Design review of a nanobody against a betaproteobacterial DNA transposition protein

The starting design is a 112-residue nanobody that lays its three CDR loops and part of its framework against a largely helical surface. The target is a DNA transposition protein from Betaproteobacteria, or possibly one domain of it.

Target sequence: MKLEQVEYLLPEMARLIATLIGLPRTLSLIEAWGGTTFPVSKNKRRDGQIRYDALAEVVGVEAADILTRHFGGEVLAIPRCAAAMREVRDRMIRAEFDAMTREHAALFAANQLARKYQMTERNVWLVLKKADQLADSTQPALF

Starting nanobody: EVQLVESGGGLVQAGGSLRLSCVASGIIASSDSLAWYRQPPGNERDWVATIWLSNTRYADSVKGRFTVSRDNAKNTLYLQMNSLEPEDTATYYCWDTDNNIWGQGTLVTVSS

The predicted pose of the binder on its target:
Amino acid sequence: MKLEQVEYLLPEMARLIATLIGLPRTLSLIEAWGGTTFPVSKNKRRDGQIRYDALAEVVGVEAADILTRHFGGEVLAIPRCAAAMREVRDRMIRAEFDAMTREHAALFAANQLARKYQMTERNVWLVLKKADQLADSTQPALF
Amino acid sequence: EVQLVESGGGLVQAGGSLRLSCVASGIIASSDSLAWYRQPPGNERDWVATIWLSNTRYADSVKGRFTVSRDNAKNTLYLQMNSLEPEDTATYYCWDTDNNIWGQGTLVTVSS
């Protein structure tokens, strides 16, 4: 499967959130609160500050600010799609590793990807070892 | 170390066009989620446009006037801004959303 096509494994709301705050922070949100709703406060008064603090603890302050600006005053329906989001992440990791290792050492690439996707280096290597098994399944032109 | 560097800002008359560039410098991780934000004077930072994988999205205020694009060969994110209005005056930032890396910003001033 081409990298550009993997996003269609995700519900629209998951794609929107990832567009706004990036995949690693969206995955944190989905893992923490997938299948629930979250009222996003318009302001940081007492009740709004409590909800904001909870959001910022999951996704970080910058992402919490972005979500508040975009969804303030709405109830955010958080999709239950952690497995699909991890699959998208893993395909992004494989494609980015291939691109990075054209000009950089493999250990450097794995380290950078682990930090970017908030994973251990071991888990990055496990994702990369699965590449042979996945290359035959969908869109081999990219892999 | 990876840094994002914006360029192409400046003074332009209303109705005019500018193209902003955002170039990754240093050691580059390929990013599939790149965004433009802007901060009008005295206001909070607002989302403008994002390219994520094959998906492009735009804030309602810029749809039809702005186009985000990416040149992977040059590791460059572009924002083509047409039909500029004074309300588009802001410092424009690029953001690598997955790496959480911001550029330093480039100022766009649209005069009437």

Numbering runs sequentially along each chain, without an antibody scheme. The binder's CDR1 lies against target Met92, Met100, His104 and Phe108. CDR2 covers the target's N-terminal stretch from Leu3 to Thr19, CDR3 reaches target Ile21, Arg25 and Lys116, and the framework meets target Leu20, Ile66, Arg69 and His70. Every structure and every effect on binding here is a computed prediction, not a measurement.

The first mutant combines Arg57Lys and Asn99Lys. Binder Arg57 forms a salt bridge with target Glu12 and lies over target Leu16 and Thr19, near Arg15, while binder Asn99 touches target Lys116. Together the replacements are predicted to hurt binding badly. No reliable pose emerges, so contacts cannot show which lysine is responsible.

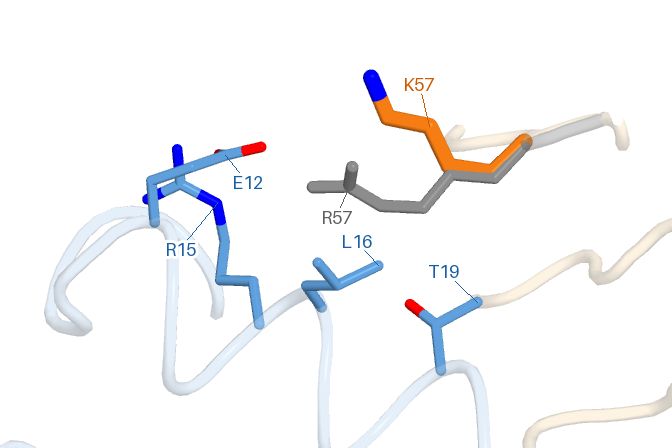
Arg57Lys is laid onto the earlier pose near target Glu12, Arg15, Leu16 and Thr19, with the old side chain gray, the new one orange and target residues blue. The close-ups each come from a single predicted structure, whose polar contacts are dashed; the description keeps to bonds found in a majority of the models.

Leu53Arg and Asn99Glu replace a leucine resting on target Leu3, Glu7 and Met92 and the asparagine beside target Lys116. Against the starting design, this mutant loses heavily on predicted affinity. Its placement is uncertain. A charge may suit the leucine's partly hydrophobic site poorly, but neither replacement is tested alone.

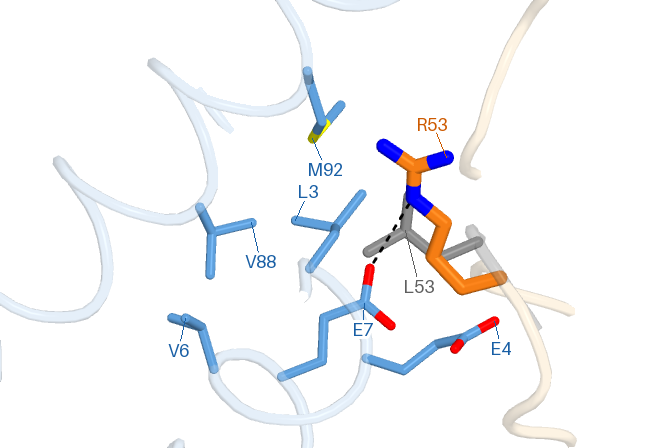
Leu53Arg is shown with target Leu3, Glu7, Val88 and Met92.

Asp32Glu, Ser54Asn, Thr97Ser and Asn99Gln come together. Binder Asp32 touches target Met92, Ser54 hydrogen-bonds to target Glu4 and Glu7, Thr97 bonds through its backbone to target Arg25, and Asn99 meets target Lys116. This form is expected to grip the target far less tightly. It has no dependable pose, so the cause stays open, although each replacement is chemically mild.

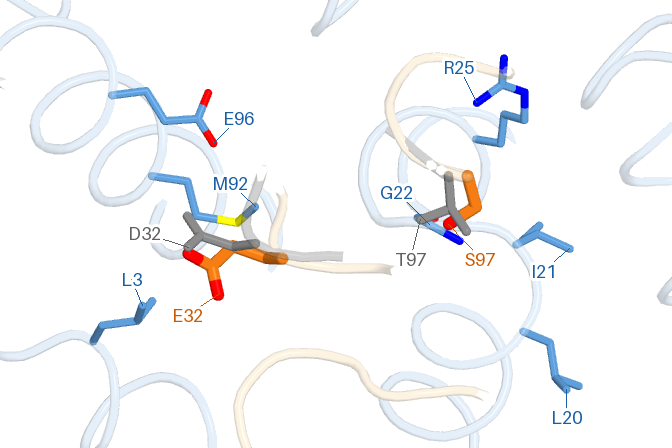
Asp32Glu and Thr97Ser are shown with target Ile21, Arg25, Met92 and Glu96.

Thr50Asp changes a CDR2 residue that lies against target Thr19 and hydrogen-bonds to its backbone. Modelled binding suffers greatly. There is no trustworthy pose to inspect, but a plausible cause is the cost of burying a carboxylate against an uncharged part of the helix.

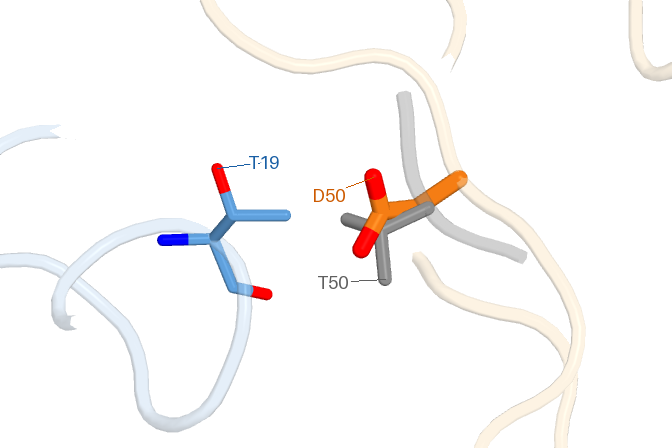
Thr50Asp is laid onto the earlier pose beside target Thr19.

Ser54Val replaces a serine that hydrogen-bonds to target Glu7 and the backbone of target Glu4. The mutant falls far behind the starting design on predicted affinity and cannot be placed with confidence. Valine has no hydroxyl and is branched, so lost hydrogen bonding or crowding may be responsible.

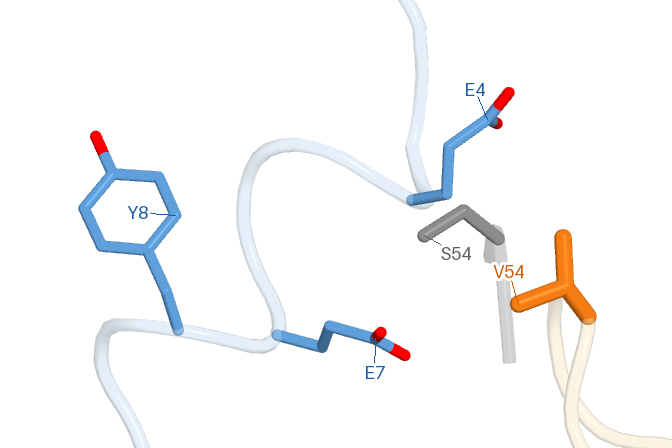
Ser54Val is shown with target Glu4, Glu7 and Tyr8.

Asp32Asn alters a CDR1 residue that touches target Met92 and holds its negative charge close to target Glu96. This form is predicted to grip the target more tightly and becomes the best design so far. Asn32 keeps the methionine contact and hydrogen-bonds to target Glu96. The likely reason is that an amide of nearly the same shape removes the repulsion and supplies a hydrogen-bond donor.

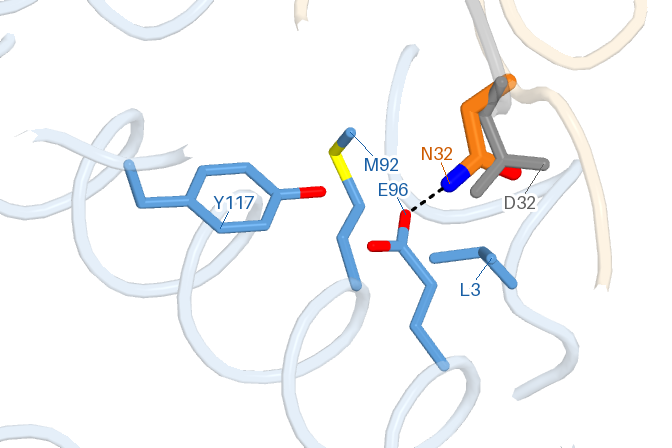
Asp32Asn is shown with target Leu3, Met92, Glu96 and Tyr117.

On that background come Ile28Leu, Ala29Ser, Arg57Val and Asn100Gln. Binder Ile28 and Ala29 have no steady partner in this design, and Asn100 touches target Arg25. Arg57 pairs with target Glu12 and contacts target Leu16 and Thr19, close to the target's positive Arg15. The set helps predicted binding, and all four replacements are carried forward.

Val57 now sits on target Leu16, Thr19 and Leu20. Ser29 hydrogen-bonds to target Glu96 and Gln100 to target Arg25, while Leu28 stays out of contact. Binder Asn32 trades its bond with target Glu96 for one with target Lys116, and binder Ser33 gains a bond to the backbone of target Thr19. Covering the leucines without a charge may be worth more than the lost salt bridge, though the new hydrogen bonds could matter as much.

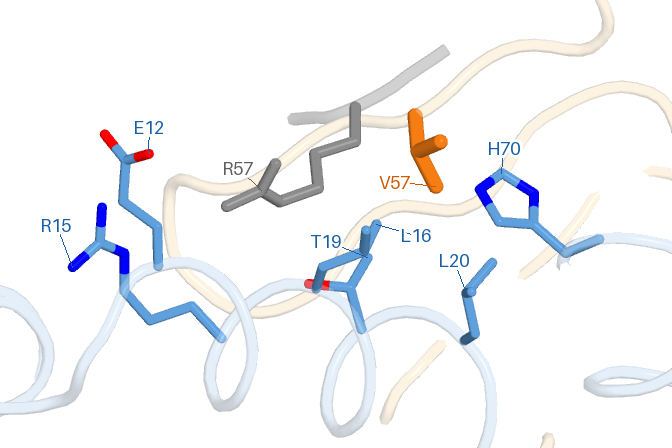
Arg57Val is shown with target Glu12, Arg15, Leu16, Thr19 and Leu20.

Ser29His, Trp52Tyr, Val57Thr and Asp98Met span all three loops. Ser29 bonds to target Glu96, Trp52 nestles among target Arg15, Ala18, Thr19, Leu23 and Val88, Val57 covers target Leu16 and Leu20, and Asp98 meets target Arg25 and Lys116. Against the best design so far, the mutant loses by a wide margin on computed affinity. No convincing pose results. Reduced hydrophobic surface at binder positions 52 and 57 is one possible cause.

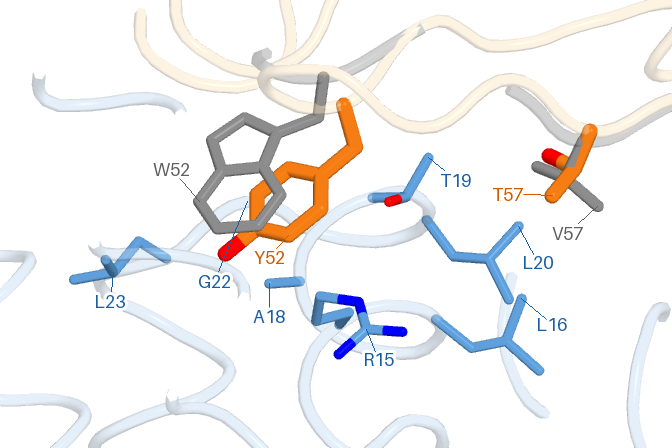
Trp52Tyr and Val57Thr are laid onto the earlier pose near target Arg15, Leu16, Ala18, Thr19 and Leu20.

Thr97Ile changes a CDR3 residue resting against target Ile21. This form is expected to grip about as tightly, and it is not kept. Ile97 touches the same residue, with small gains and a loss elsewhere, which suggests that the threonine hydroxyl is dispensable and that extra hydrophobic bulk adds little.

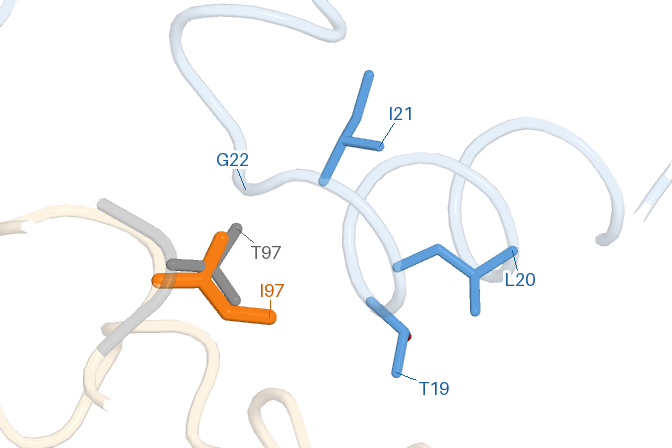
Thr97Ile is shown with target Thr19, Leu20, Ile21 and Gly22.

Ile51Asn and Leu53Trp replace an isoleucine that only grazes target Thr19 and a leucine lying on target Leu3 and Glu7. The pair severely hurts predicted binding. The nanobody shifts, Trp53 retains only target Leu3, Asn51 has no lasting contact, and binder Ser29 lets go of target Glu96. The tryptophan may be too large, or losing the isoleucine may unsettle CDR2.

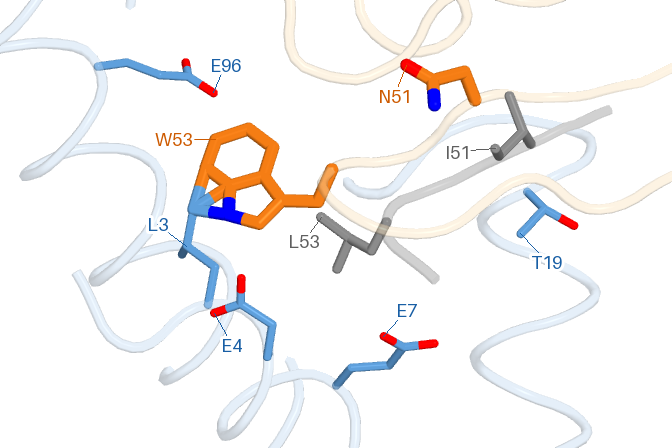
Leu53Trp and Ile51Asn are shown with target Leu3, Glu7, Thr19 and Glu96.

Trp52Leu and Leu53Lys change the ring seated by target Ala18, Leu23 and Val88 and its neighbour on target Leu3 and Glu7. This mutant trails the best design so far by a long way on modelled affinity. Its binding mode is unresolved. Leucine may underfill the tryptophan's site, and lysine may be a poor partner for target Leu3.

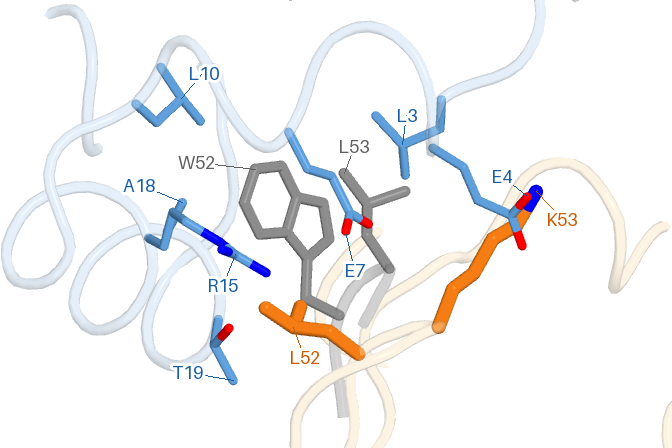
Trp52Leu and Leu53Lys are shown with target Leu3, Glu7, Leu10, Arg15 and Ala18.

Leu53Ala shortens that same leucine, and Thr97His accompanies it at the position touching target Ile21. This form is predicted to hold the target less tightly. Ala53 touches target Leu3 and Glu4, while His97 lies on target Leu20 and Ile21 and bonds to the Leu20 backbone. Binder Ser54 loses its backbone bond to target Glu7 and its bond to target Tyr8, so a loosened CDR2 may outweigh the histidine's new contacts.

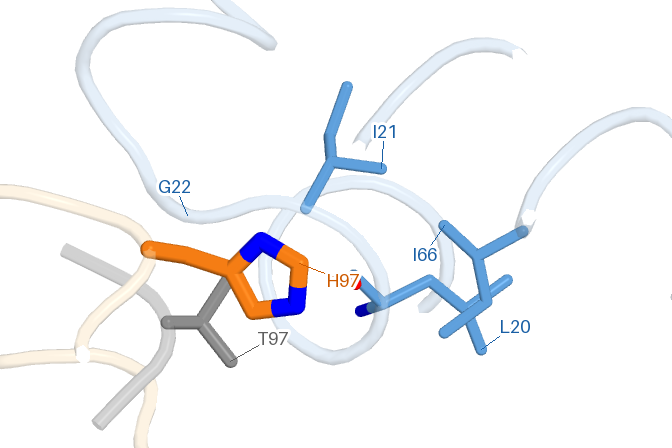
Thr97His is shown with target Leu20, Ile21, Gly22 and Ile66.

Asn55Ser is paired with Asn99Ser. Binder Asn55 hydrogen-bonds to target Glu7 and touches target Arg15 and Thr19, while Asn99 by now has no steady partner. The pair helps computed binding and joins the best design so far. Ser55 bonds to target Glu7 through both backbone and side chain, binder Trp52 regains contact with that glutamate, and binder Ile27 picks up target Phe108. A closer fit around the glutamate is the likely gain, although Ser99, still out of contact, could help indirectly.

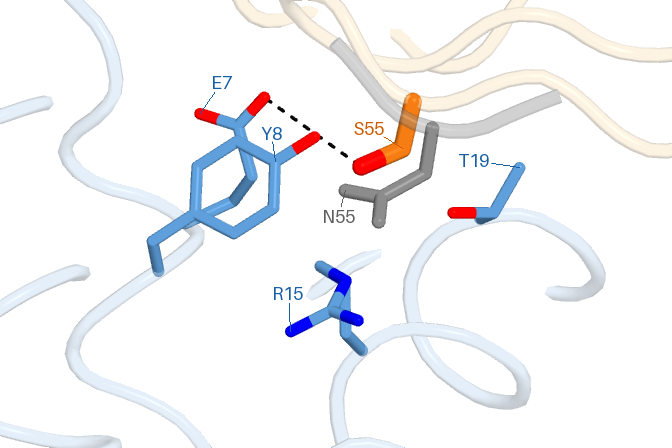
Asn55Ser is shown with target Glu7, Tyr8, Arg15 and Thr19.

The next mutant carries Ile27Leu, Ser31Gly, Asn32Leu and Ser55Tyr. Ile27 rests on target Met100, His104 and Phe108, while Ser31, Asn32 and Ser55 hydrogen-bond to target Glu96, Lys116 and Glu7, respectively. The mutant loses heavily on predicted affinity. Leu27 keeps the same partners, but Gly31 loses contact, Leu32 lies against target Glu96, and Tyr55 retains only target Arg15. Binder Ser29 and Ser33 also lose their bonds, so the combined loss of polar contacts probably explains the result.

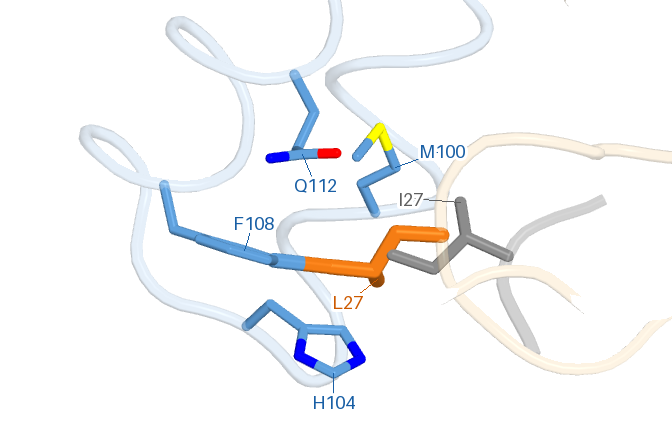
Ile27Leu is shown with target Met100, His104, Phe108 and Gln112.

Gln100Val replaces a CDR3 residue now touching target Arg25 and Glu62. The modelled grip is about as tight as before, and glutamine stays. Val100 keeps only target Glu62, suggesting that this position's contact with the arginine contributes little.

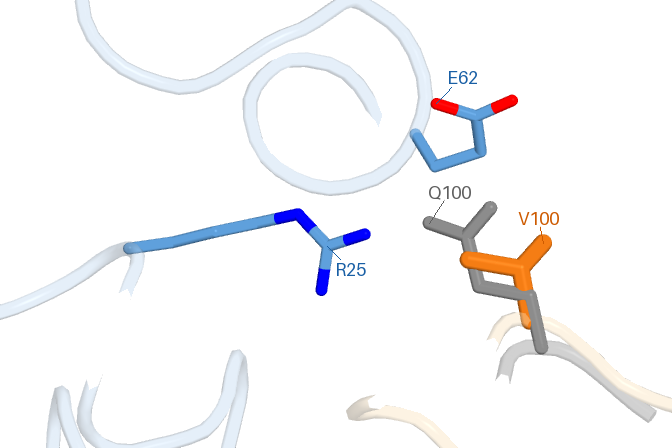
Gln100Val is shown with target Arg25 and Glu62.

Ser31Asp, Ser33Asp, Ser55Phe and Thr97Val are made together. The serines bond, in order, to target Glu96, the target Thr19 backbone and target Glu7, and Thr97 meets target Ile21 and Arg25. The combination greatly harms predicted binding. Asp31 gains a salt bridge to target Lys116 but sits near the negative target Glu96. Asp33, Phe55 and Val97 stay in contact without their hydrogen bonds, and binder Trp52 loses target Glu7 and Arg15. The salt bridge apparently cannot repay these losses and the added repulsion.

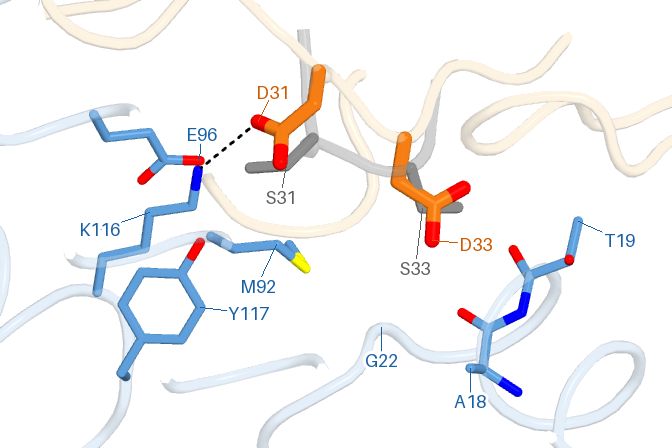
Ser31Asp and Ser33Asp are shown with target Thr19, Met92, Glu96 and Lys116.

Val57Ala trims the side chain covering target Leu16, Thr19 and Leu20. Against the best design so far, it loses on computed affinity. Ala57 merely brushes target Thr19 and reaches neither leucine. Because the replacement stands alone, it is good evidence that valine's hydrophobic contact contributes.

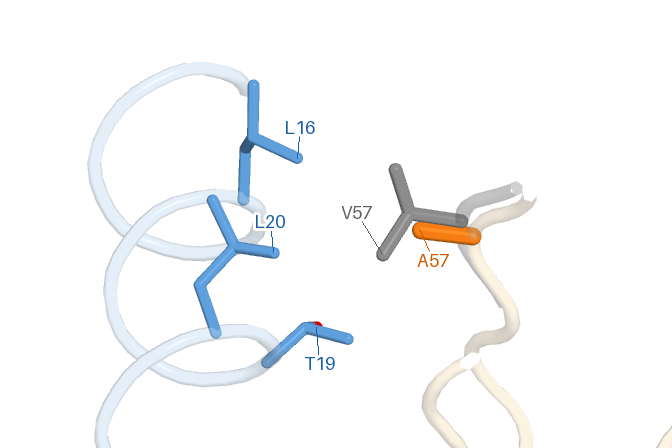
Val57Ala is shown with target Leu16, Thr19 and Leu20.

Another mutant combines Ile27Met, Ser29Arg, Ser31Ile and Thr50Gly. Ile27 lies on target Met100, His104 and Phe108, both serines bond to target Glu96, and Thr50 touches target Thr19. This form is expected to grip about as tightly and is not adopted. Met27 extends its reach to target Ala109 and Gln112, and Arg29 forms a salt bridge with target Glu103. Ile31 and Gly50 make little or no contact, and the bonds to target Glu96 and Lys116 disappear. Gains and losses seem to cancel.

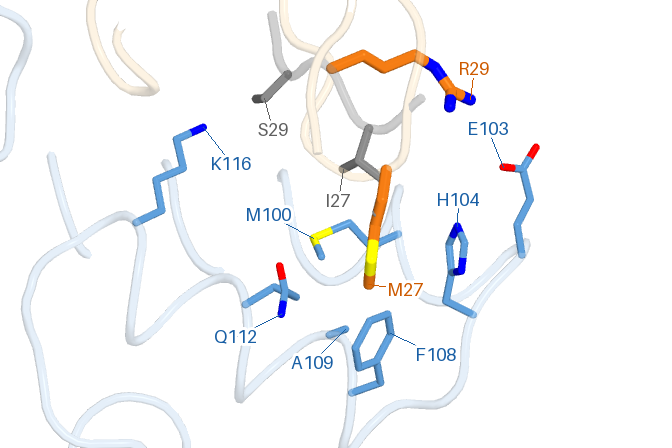
Ile27Met and Ser29Arg are shown with target Met100, Glu103, His104, Phe108 and Gln112.

The best design overall carries Ile28Leu, Ala29Ser, Asp32Asn, Asn55Ser, Arg57Val, Asn99Ser and Asn100Gln. It is predicted to bind far better than the start, and its interface is modelled with confidence.

Final nanobody: EVQLVESGGGLVQAGGSLRLSCVASGILSSSNSLAWYRQPPGNERDWVATIWLSSTVYADSVKGRFTVSRDNAKNTLYLQMNSLEPEDTATYYCWDTDSQIWGQGTLVTVSS

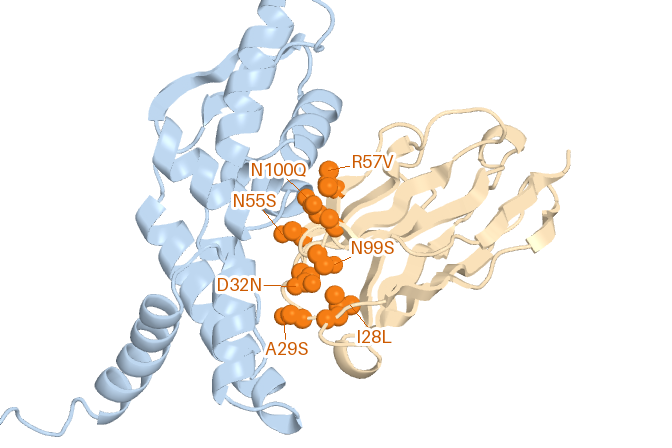
The whole final complex is shown with the target pale blue, the binder pale orange and the side chains that differ from the start as orange spheres.

The predictions favor an interface centred on the binder's CDR2. They favor tryptophan at 52, reaching target Leu10, Ala18, Leu23, Val88 and Met92, and leucine at 53, against target Leu3. Every mutant altering either fares worse, though always with other replacements present. Position 57 does best with a hydrophobic side chain large enough to cover target Leu16 and Leu20, and small hydroxyl residues at 54 and 55 suit target Glu7.

In CDR1, the predictions favor a hydrophobic residue at 27 for target Met100, His104 and Phe108, and neutral hydrogen-bonding residues at 29, 31 and 32 for target Glu96 and Lys116. A combination that reaches target Glu103 instead does about as well. Binder Ser33 bonds to the target Thr19 backbone, and framework Trp47, which is never varied, rests on target Arg69 and His70. CDR3 looks more forgiving, accepting isoleucine at 97 or valine at 100.

The clearest predicted liabilities, each isolated by a single replacement, are aspartate at binder position 32 or 50, valine at 54 and alanine at 57. The combined mutants also argue, less firmly, against acids at 31 and 33, a smaller residue at 52, charge or a large change of size at 53, and aromatic rings at 55.